Engineer: The target is a YlxR domain-containing protein from Chloroflexota, and the binder is a nanobody. Both chains are numbered sequentially from their first residue.
Target sequence: MAKKQGHRPKHVPQRTCIVCRQKTDKRRLTRIVRTPEQQVVVDKTGKQNGRGAYVCDQPACWQKISSQPSILNQALKTTVSSENLAEIAIQAPVTAVAEQNELGHG
Starting nanobody: EVQLVESGGGLVQAGGSLRLSCAASGSIGSILAFGWYRQAPGKQRVVVASILNETKKTYSNSVKGRFTISRDNAKNTVYLQMNSLKPEDTAVYYCWLYTKDYVMYWGQGTQVTVSS

Here is the predicted structure of the unmutated complex.
């Protein structure tokens, strides 16, 4: 019997953003992980061992994790230092919100 | 109130160099990090370089070895030395700073255009 190289399901795993709580395609989310070595890093591959949290690509969600350390602290069960939080914030997918918000001025 | 004043952008031929500056003024408090982003026409904004706590520098892979970020604490100023410029470096460059009070500030941007 010939093996079928068949159609794969279109379904992509979904994850919940720790900020807005919306469930979306995990390819649109960034995983932040606390490794067994207690390092908190952005996990670009999604394969690093450790406790993970997901943040969507919306600027407001990234602004919130940058301004409110308690969000990541609770999600990762640690205390993220201000320096480590800055390292995470620098890797945000978007931060230049003002250009998009200047519409409508008379 | 904090103001960011960017300078040093302009038109340059491929292979050339530019030095961007971003001076922060006002009641800034303790600056934890400075960074640079760029946005080319029709493209998403991308991180270019950052400096954390005066010494920890991070660069995107596309600029490593060509760009150097540095900081002058006495002037609350961050610099981006851009060498070996390529047409794909053409973008608006934005500076960004982050305080220990978790407040972010953004500059207005400066245009960099690299002709072939």
């Amino acid at each position: 019997m010939a093996k079928k190289q068949g159609h794969r399901p279109k379904h992509v795993p979904q994850r919940t953003c720790i900020v807005c709580r919306q469930k979306t395609d995990k390819r649109r989310l960034t995983r932040i992980v606390r490794t067994p070595e207690q390092q908190v890093v952005v996990d670009k591959t999604g394969k690093q061992n450790g406790r993970g949290a997901y943040v969507c690509d919306q600027p407001a969600c990234w602004q919130k994790i940058s301004s409110q350390p308690s969000i990541l602290n609770q999600a990762l069960k640690t205390t993220v230092s201000s320096e480590n939080l800055a390292e995470i914030a620098i890797q945000a997918p978007v931060t230049a919100v003002a250009e998009q918000n200047e519409l409508g001025h008379g | 109130e904090v103001q960011l004043v960017e300078s040093g952008g302009g038109l340059v031929q491929a292979g050339g160099s530019l030095r961007l500056s971003c001076a922060a003024s006002g009641s800034i408090g303790s600056i934890l990090a400075f960074g640079w982003y760029r946005q080319a026409p029709g493209k998403q904004r991308v991180v270019v370089a950052s400096i954390l706590n005066e010494t920890k520098k991070t660069y995107s892979n596309s600029v490593k070895g060509r760009f150097t970020i540095s900081r002058d604490n006495a002037k609350n100023t961050v610099y981006l030395q851009m060498n070996s410029l390529k047409p794909e470096d053409t973008a608006v460059y934005y500076c960004w700073l982050y305080t220990k009070d978790y407040v972010m500030y953004w500059g207005q941007g400066t245009q960099v255009t690299v002709s072939s």

Analyst: Every structure and every binding effect we discuss here is a computed prediction; none of it has been measured.

Engineer: The starting design is the reference, then. The first trial pairs two mutations, A33G and Y102F. A33, in CDR1, makes only slight contact with the target's A86. Y102, in CDR3, lies against the target's S67, P69 and L85. What is the expected affinity change for the double variant?

Analyst: A decrease, so the reference stays as it is. The model no longer places either new residue with confidence, so there are no new contacts to read. Y102F removes a polar hydroxyl and A33G removes a small methyl group. Either loss might matter, but the two came together and the blame can't be divided.

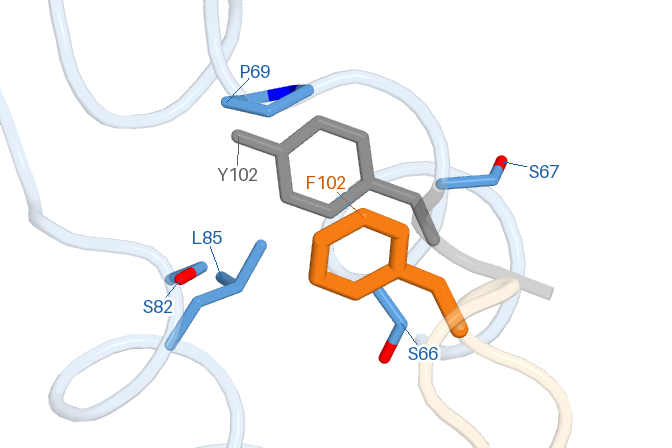
Close-up of Y102F, with the old side chain in gray, the new one in orange and the target's S66, S67, P69, S82 and L85 in blue. Here and below, any dashes link polar atoms that lie close in one sampled model; the text goes by what most predictions agree on, which may be fewer bonds.

Engineer: Next is V103R, also in CDR3. V103 has no lasting contact with the target. Can I order V103R without worrying about losing binding?

Analyst: Yes, binding should improve, and by a large predicted margin. V103R joins the reference. The contacts don't explain it, though: R103 has no lasting contact with the target either, and the whole binder shifts in its pose. The target carries acidic residues nearby, E99 and E102, so a general pull on the arginine's positive charge is possible, but that is only an inference.

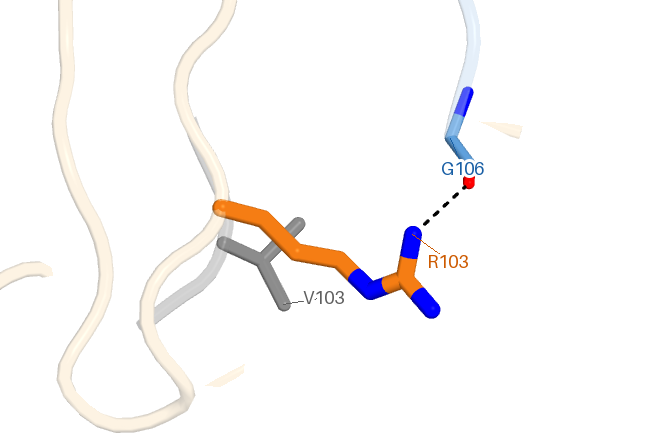
Close-up of V103R, with the target's G106 drawn.

Engineer: Back to CDR1 with A33P. In the current reference, A33 lightly meets the target's A86 and I90. Could A33P give the binder a tighter hold on the target?

Analyst: No, a much looser hold is predicted, and the reference is unchanged. The model finds no reliable placement for P33. Proline is stiffer than alanine and restricts the backbone around it, so it may disturb the shape of CDR1. That would cost more than the small contact A33 provides.

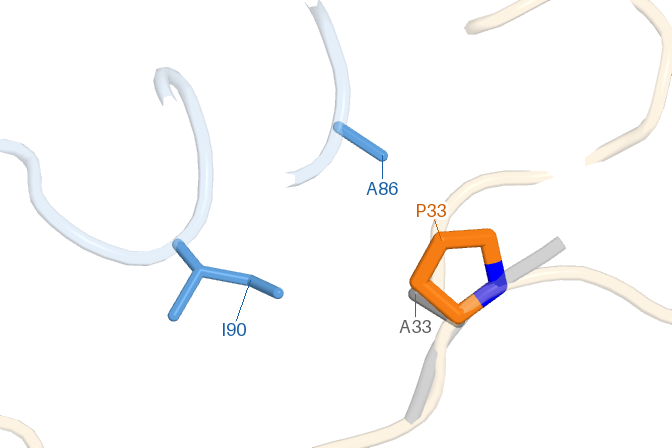
Close-up of A33P, laid onto the earlier design's pose, with the target's A86 and I90 drawn.

Engineer: The next trial is L52F in CDR2. L52 rests on the target's E83 and E87. Label the L52F variant as gain, loss, or neutral with respect to binding.

Analyst: Loss, and a large one in the predictions, so L52 stays. F52 does find contacts, with the target's S82, E83 and A86, but the pose moves to allow them. The binder's K56 switches its salt bridge from E87 to E83, and S50 comes away from I90. M104 gains A89, which doesn't make up for it. Phenylalanine is larger than leucine, and the likely trouble is that this spot can't take the extra bulk without moving its neighbors.

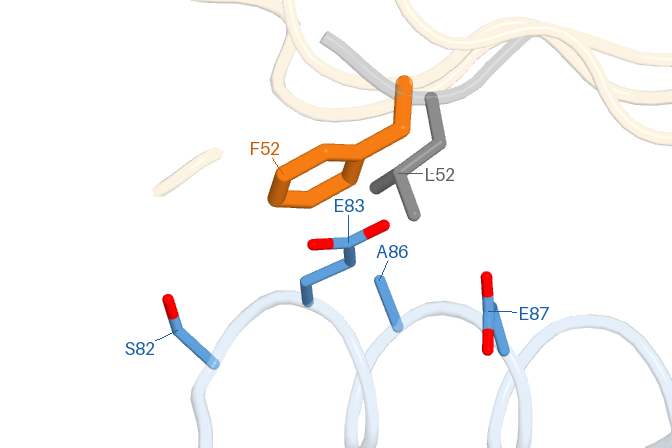
Close-up of L52F, with the target's S82, E83, A86 and E87 drawn.

Engineer: One position along in CDR2, the mutation is N53A. N53 hydrogen-bonds to the target's E83. Any binding benefit from N53A?

Analyst: None. It's a liability, with a large predicted drop, and the reference keeps N53. A53 has no lasting contact with the target, the pose shifts, and S50 again loses I90. The simplest inference is that alanine's side chain can't form a hydrogen bond, so E83 loses its polar partner.

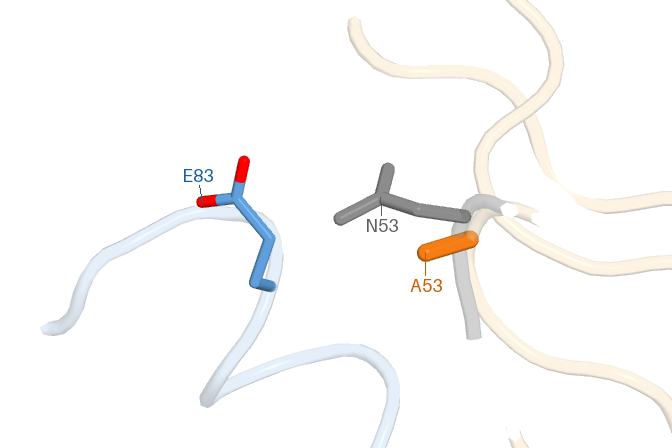
Close-up of N53A, with the target's E83 drawn.

Engineer: This trial combines L52F with Y102A. L52 still sits on the target's E83 and E87, and Y102 now covers S67, P69, S82 and L85. Assess whether the double variant is likely to gain or lose affinity for the target.

Analyst: Likely to lose affinity, and heavily. Nothing is carried forward. Neither new residue gets a trustworthy placement. L52F alone already gave a large predicted loss, so this result can't show how much Y102A adds. Alanine does give up the whole aromatic ring that covered four target residues, so some cost there would be unsurprising.

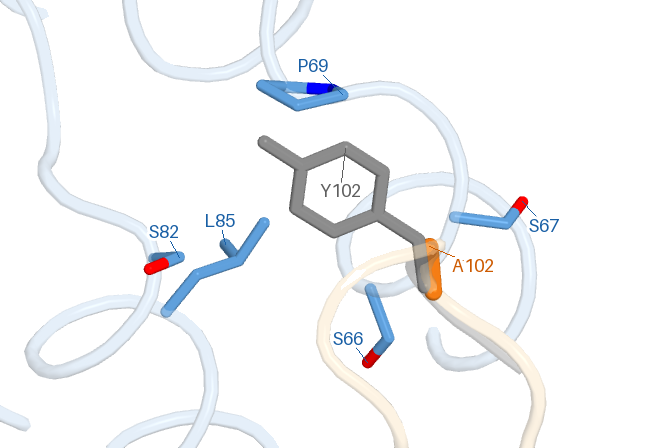
Close-up of Y102A, laid onto the earlier design's pose, with the target's S66, S67, P69, S82 and L85 drawn.

Engineer: Y105G is next, near the end of CDR3. Y105 has no lasting contact with the target. What is the expected affinity change for the Y105G variant?

Analyst: An increase, a plain one, and Y105G enters the reference. G105 itself only grazes the target's L103. The more telling change is elsewhere: the pose shifts and the binder's Y98 now reaches L85. Removing a bulky side chain that wasn't contributing contacts may give CDR3 room to settle, though that is an inference.

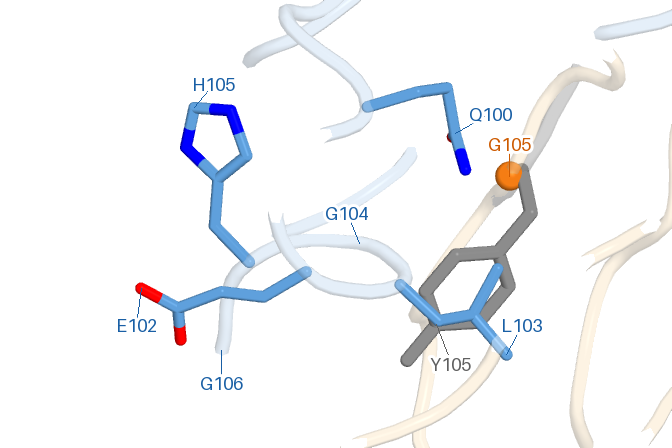
Close-up of Y105G, with the target's Q100, E102, L103, G104, H105 and G106 drawn.

Engineer: Position 53 returns with N53T. In this reference, N53 has just a light contact with the target's E83. Can I order N53T without worrying about losing binding?

Analyst: No, binding likely drops, though less drastically than in the largest losses so far. The reference holds. T53 has no lasting contact, and Y98 gives up L85. M104 picks up Q63 and S66, evidently without compensating. Threonine is still polar but has a different shape and lacks asparagine's amide, so it may be a poor stand-in beside E83. Alanine lost that contact too.

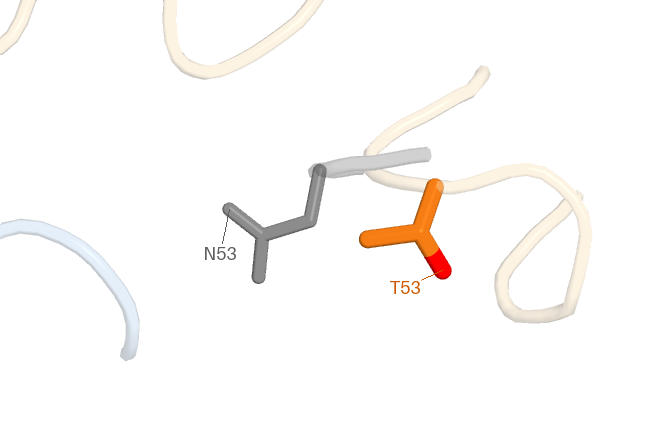
Close-up of N53T, with the old binder laid onto the new pose and no target residue close enough to be drawn.

Engineer: Now W96D in CDR3. W96 lies across the target's A89 and I90. Could W96D give the binder a tighter hold on the target?

Analyst: No, a far looser hold is predicted, and W96 stays. The model can't place D96 with confidence. The likely reason is a mismatch in character: a large aromatic side chain suits nonpolar A89 and I90, whereas aspartate is small and negatively charged.

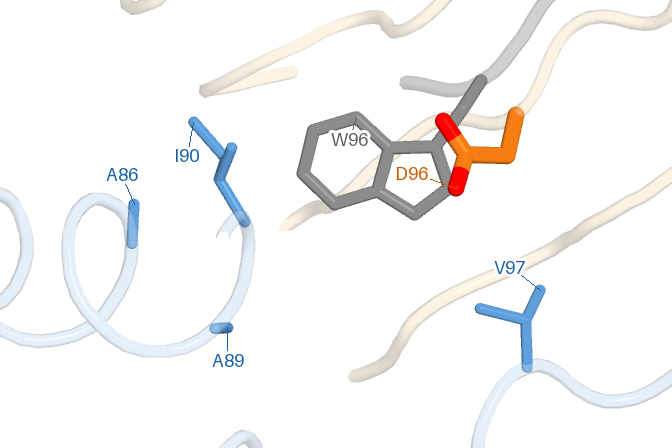
Close-up of W96D, with the target's A86, A89, I90 and V97 drawn.

Engineer: In CDR1, the mutation is L32V. L32 touches the target's S82, E83 and A86. Label the L32V variant as gain, loss, or neutral with respect to binding.

Analyst: Gain, a plain one by prediction, so V32 is carried forward. V32 keeps S82 and E83 but lets go of A86, while the binder's Y98 adds a contact with S82. Valine is slightly smaller than leucine, and the trimmed side chain may leave Y98 more space.

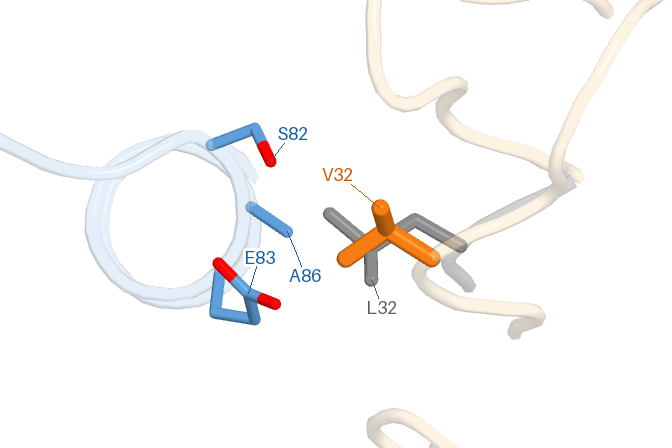
Close-up of L32V, with the target's S82, E83 and A86 drawn.

Engineer: K56F is the next trial, in CDR2. K56 forms a salt bridge with the target's E87. Any binding benefit from K56F?

Analyst: No benefit, no harm: the predicted binding is about the same, and the reference keeps K56. F56 has only a slight contact with E87, and the salt bridge is gone. The contacts alone don't explain why that costs so little. One reading is that this charge pair adds little to the predicted binding.

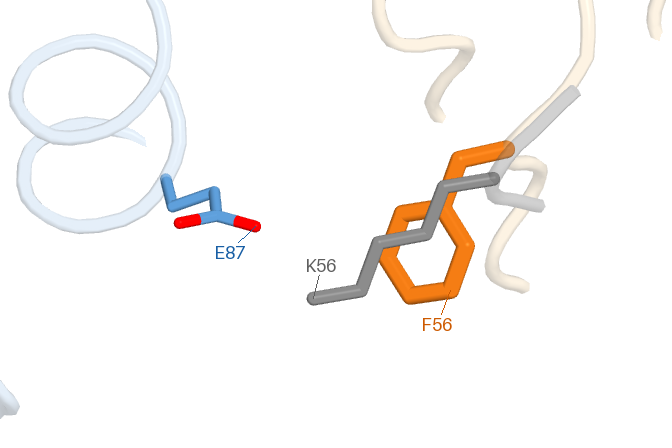
Close-up of K56F, with the target's E87 drawn.

Engineer: Position 56 comes up again, now as K56N together with M104Q in CDR3. K56 still has its salt bridge to E87, and M104 has slight contacts with the target's S66, A89, E102 and L103. Assess whether the double variant is likely to gain or lose affinity for the target.

Analyst: Likely to gain affinity, plainly, and both mutations join the reference. N56 hydrogen-bonds to E87. Q104 hydrogen-bonds to S66, and its backbone bonds with both the backbone and the side chain of E102. Around them, R45 forms a salt bridge with E99 and R103 now lies against E102, while V47 leaves I90. Glutamine's polar side chain probably suits S66 better than methionine's does, but the pair can't be credited separately.

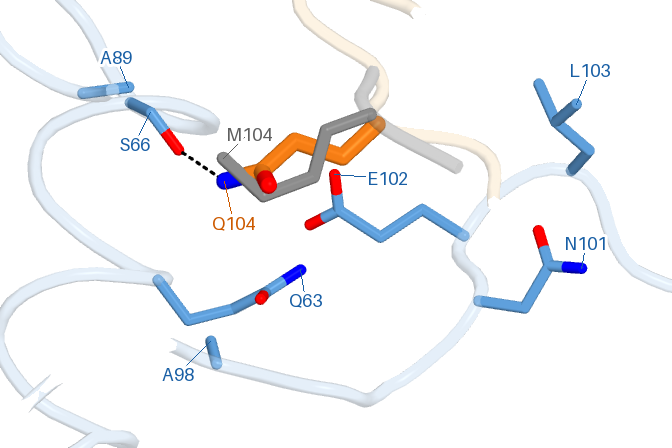
Close-up of M104Q, with the target's Q63, S66, A89, A98, N101, E102 and L103 drawn.

Engineer: The next pair is V32I and Y98W. V32 touches the target's S82 and E83. Y98, in CDR3, covers S66, S82, L85 and A86, and its side chain hydrogen-bonds to the backbone of S66. What is the expected affinity change?

Analyst: A decrease, and a large one. The reference stays. I32 keeps only E83. W98 covers S66, L85, A86 and A89 and hydrogen-bonds to S82, but the bond to the S66 backbone is lost. The pose shifts, V2 and L97 both leave L103, and Y102 leaves S67. Tryptophan is bulkier than tyrosine and may push the loop out of place, though V32I could share the blame.

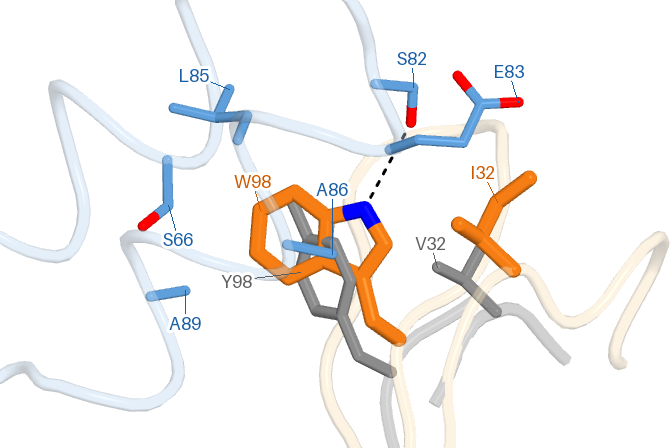
Close-up of Y98W and V32I, with the target's S66, S82, E83, L85, A86 and A89 drawn.

Engineer: Y98Q then tests position 98 by itself, starting from the same Y98 contacts. Can I order Y98Q without worrying about losing binding?

Analyst: No, binding likely drops, and by a large margin, so Y98 remains. Q98 meets only A86. The losses spread: L97 leaves L103, R103 leaves E102, and Q104 loses its backbone-to-backbone bond with E102. Glutamine is polar but has no aromatic ring, so it probably can't cover this patch as tyrosine does.

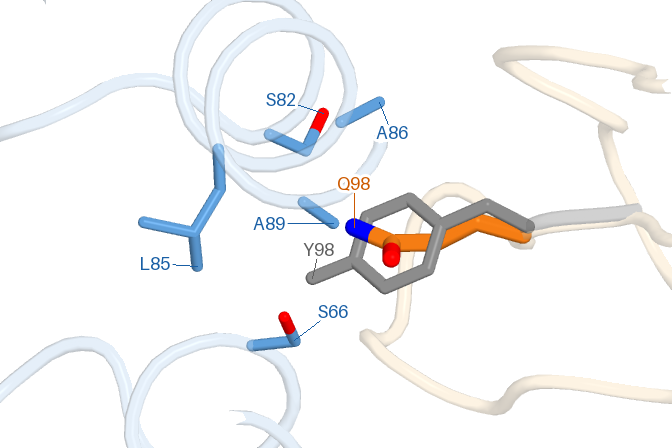
Close-up of Y98Q, with the target's S66, S82, L85, A86 and A89 drawn.

Engineer: Another pair: V32R in CDR1 and L97E in CDR3. V32 touches S82 and E83, and L97 sits on the target's L103. Could the pair give the binder a tighter hold on the target?

Analyst: No, a much looser hold is predicted, and neither mutation is kept. R32 does well on paper, with a hydrogen bond to S82 and contacts with E83 and A86. E97, however, has no lasting contact. As the pose shifts, V2 leaves L103, Q44 leaves V94 and R45 leaves E99, against small gains by Y98 at A89 and Q104 at Q63. A negative charge is a likely misfit beside nonpolar L103, with acidic E102 next to it, but the trial doesn't isolate L97E.

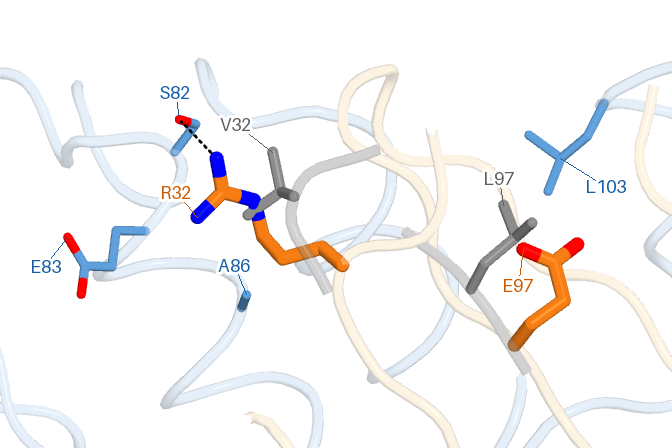
Close-up of V32R and L97E, with the target's S82, E83, A86 and L103 drawn.

Engineer: W96Y and Q104N come together next. W96 lies on I90. Q104 has its hydrogen bond to S66 and its backbone bonds to E102. Label the double variant as gain, loss, or neutral with respect to binding.

Analyst: Loss, a plain one, and the reference is unchanged. Y96 has only slight contact with A89 and I90. N104 keeps the bond to S66 and the backbone-to-backbone bond with E102, but not the backbone's bond to the E102 side chain. W106 gains a hydrogen bond to the backbone of Q100. Both replacements are smaller than the originals, so reduced reach is a fair guess, with no way to say which matters more.

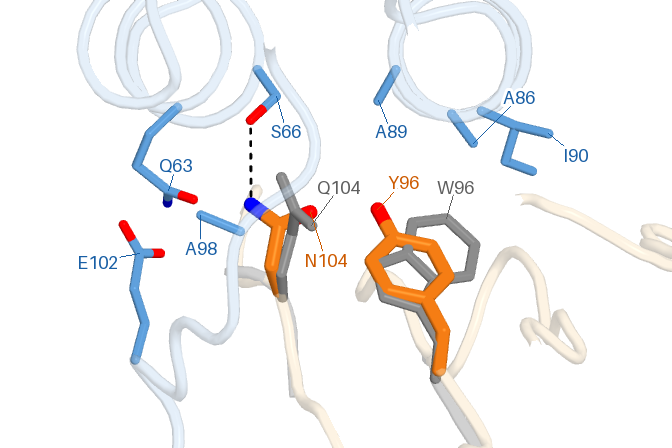
Close-up of Q104N and W96Y, with the target's Q63, S66, A86, A89, I90, A98 and E102 drawn.

Engineer: T58S is a small mutation in CDR2. T58 has a faint contact with the target's I90. Any binding benefit from T58S?

Analyst: No benefit, no harm, so T58 is retained. S58 loses even that faint contact. Serine is just one methyl group smaller, and so little was at stake that a flat prediction makes sense.

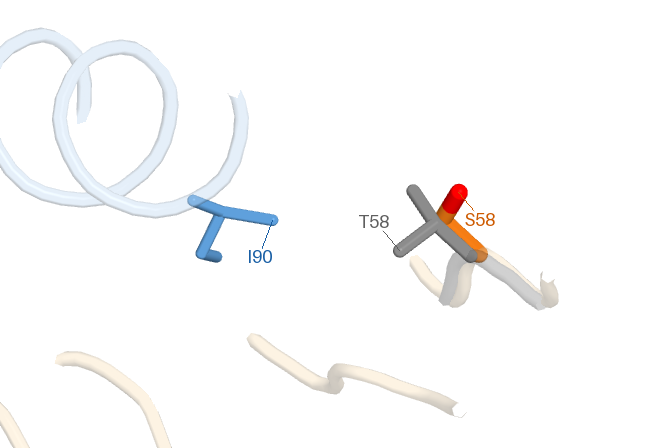
Close-up of T58S, with the target's I90 drawn.

Engineer: And S50T, also in CDR2, where S50 rests on I90. Assess whether the S50T variant is likely to gain or lose affinity for the target.

Analyst: Likely neither; affinity probably holds, and the reference stays. T50 still rests on I90, although Y98 loses its contact with S82. Threonine adds only a methyl group and remains polar, so the close match is plausible.

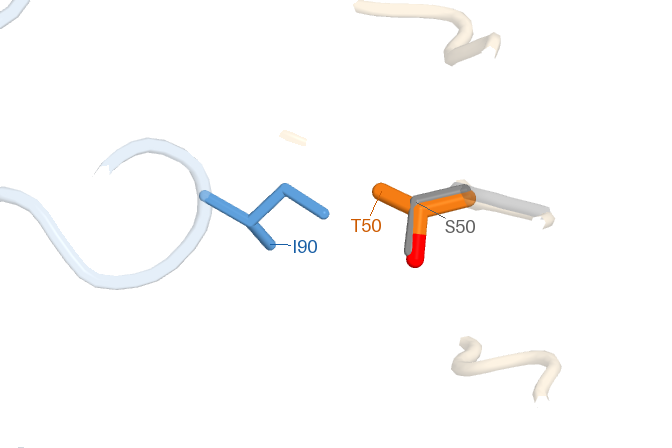
Close-up of S50T, with the target's I90 drawn.

Engineer: That was the last trial. Which design stands?

Analyst: The reference reached with K56N and M104Q. It carries L32V, K56N, V103R, M104Q and Y105G, and is predicted to bind far better than the starting design.
Final nanobody: EVQLVESGGGLVQAGGSLRLSCAASGSIGSIVAFGWYRQAPGKQRVVVASILNETNKTYSNSVKGRFTISRDNAKNTVYLQMNSLKPEDTAVYYCWLYTKDYRQGWGQGTQVTVSS

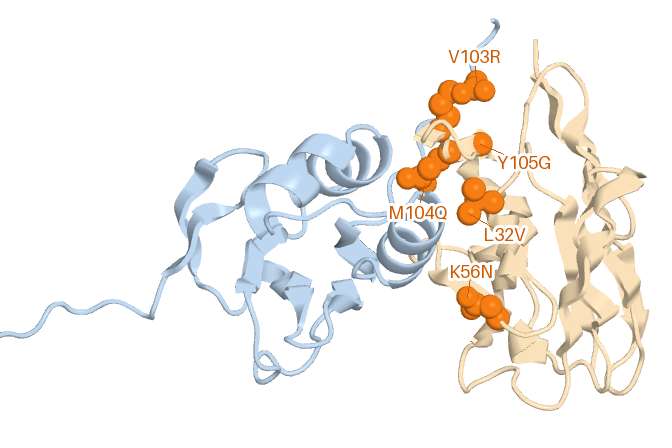
The whole final complex, with the target in pale blue, the binder in pale orange and the side chains that differ from the start as orange spheres.

Engineer: So what does this target want from a binder?

Analyst: The predictions favor an aromatic center in CDR3. Y98 is the clearest case: it covers S66, S82, L85 and A86 while bonding to the S66 backbone, and glutamine alone costs a great deal there. Tryptophan also fell, though only alongside V32I. Position 96 wants a large aromatic on I90. Aspartate is strongly disfavored, and tyrosine lost ground only in a pair. Y102 covers S67, P69, S82 and L85, but its changes were never tested alone.

Engineer: And around that center?

Analyst: In CDR2, keep leucine at 52, where phenylalanine is too disruptive, and asparagine at 53, where both alanine and threonine lose. Position 56 is forgiving: phenylalanine matches lysine, and asparagine is part of a winning pair. Positions 50 and 58 tolerate their small swaps. In CDR1, valine beats leucine at 32, and proline at 33 is best avoided.

Engineer: What about the end of CDR3?

Analyst: There the target offers S66, E99 and E102, so polar or positively charged side chains look suitable. Arginine at 103 brings a large predicted gain, even if its first contacts don't show why. Glutamine at 104 fits S66 and E102, with its credit shared with K56N. Glycine at 105 beats a bulky tyrosine that touched nothing. Be wary of placing acids against the nonpolar spots: aspartate at 96 fails alone, and glutamate at 97 fails in company with V32R.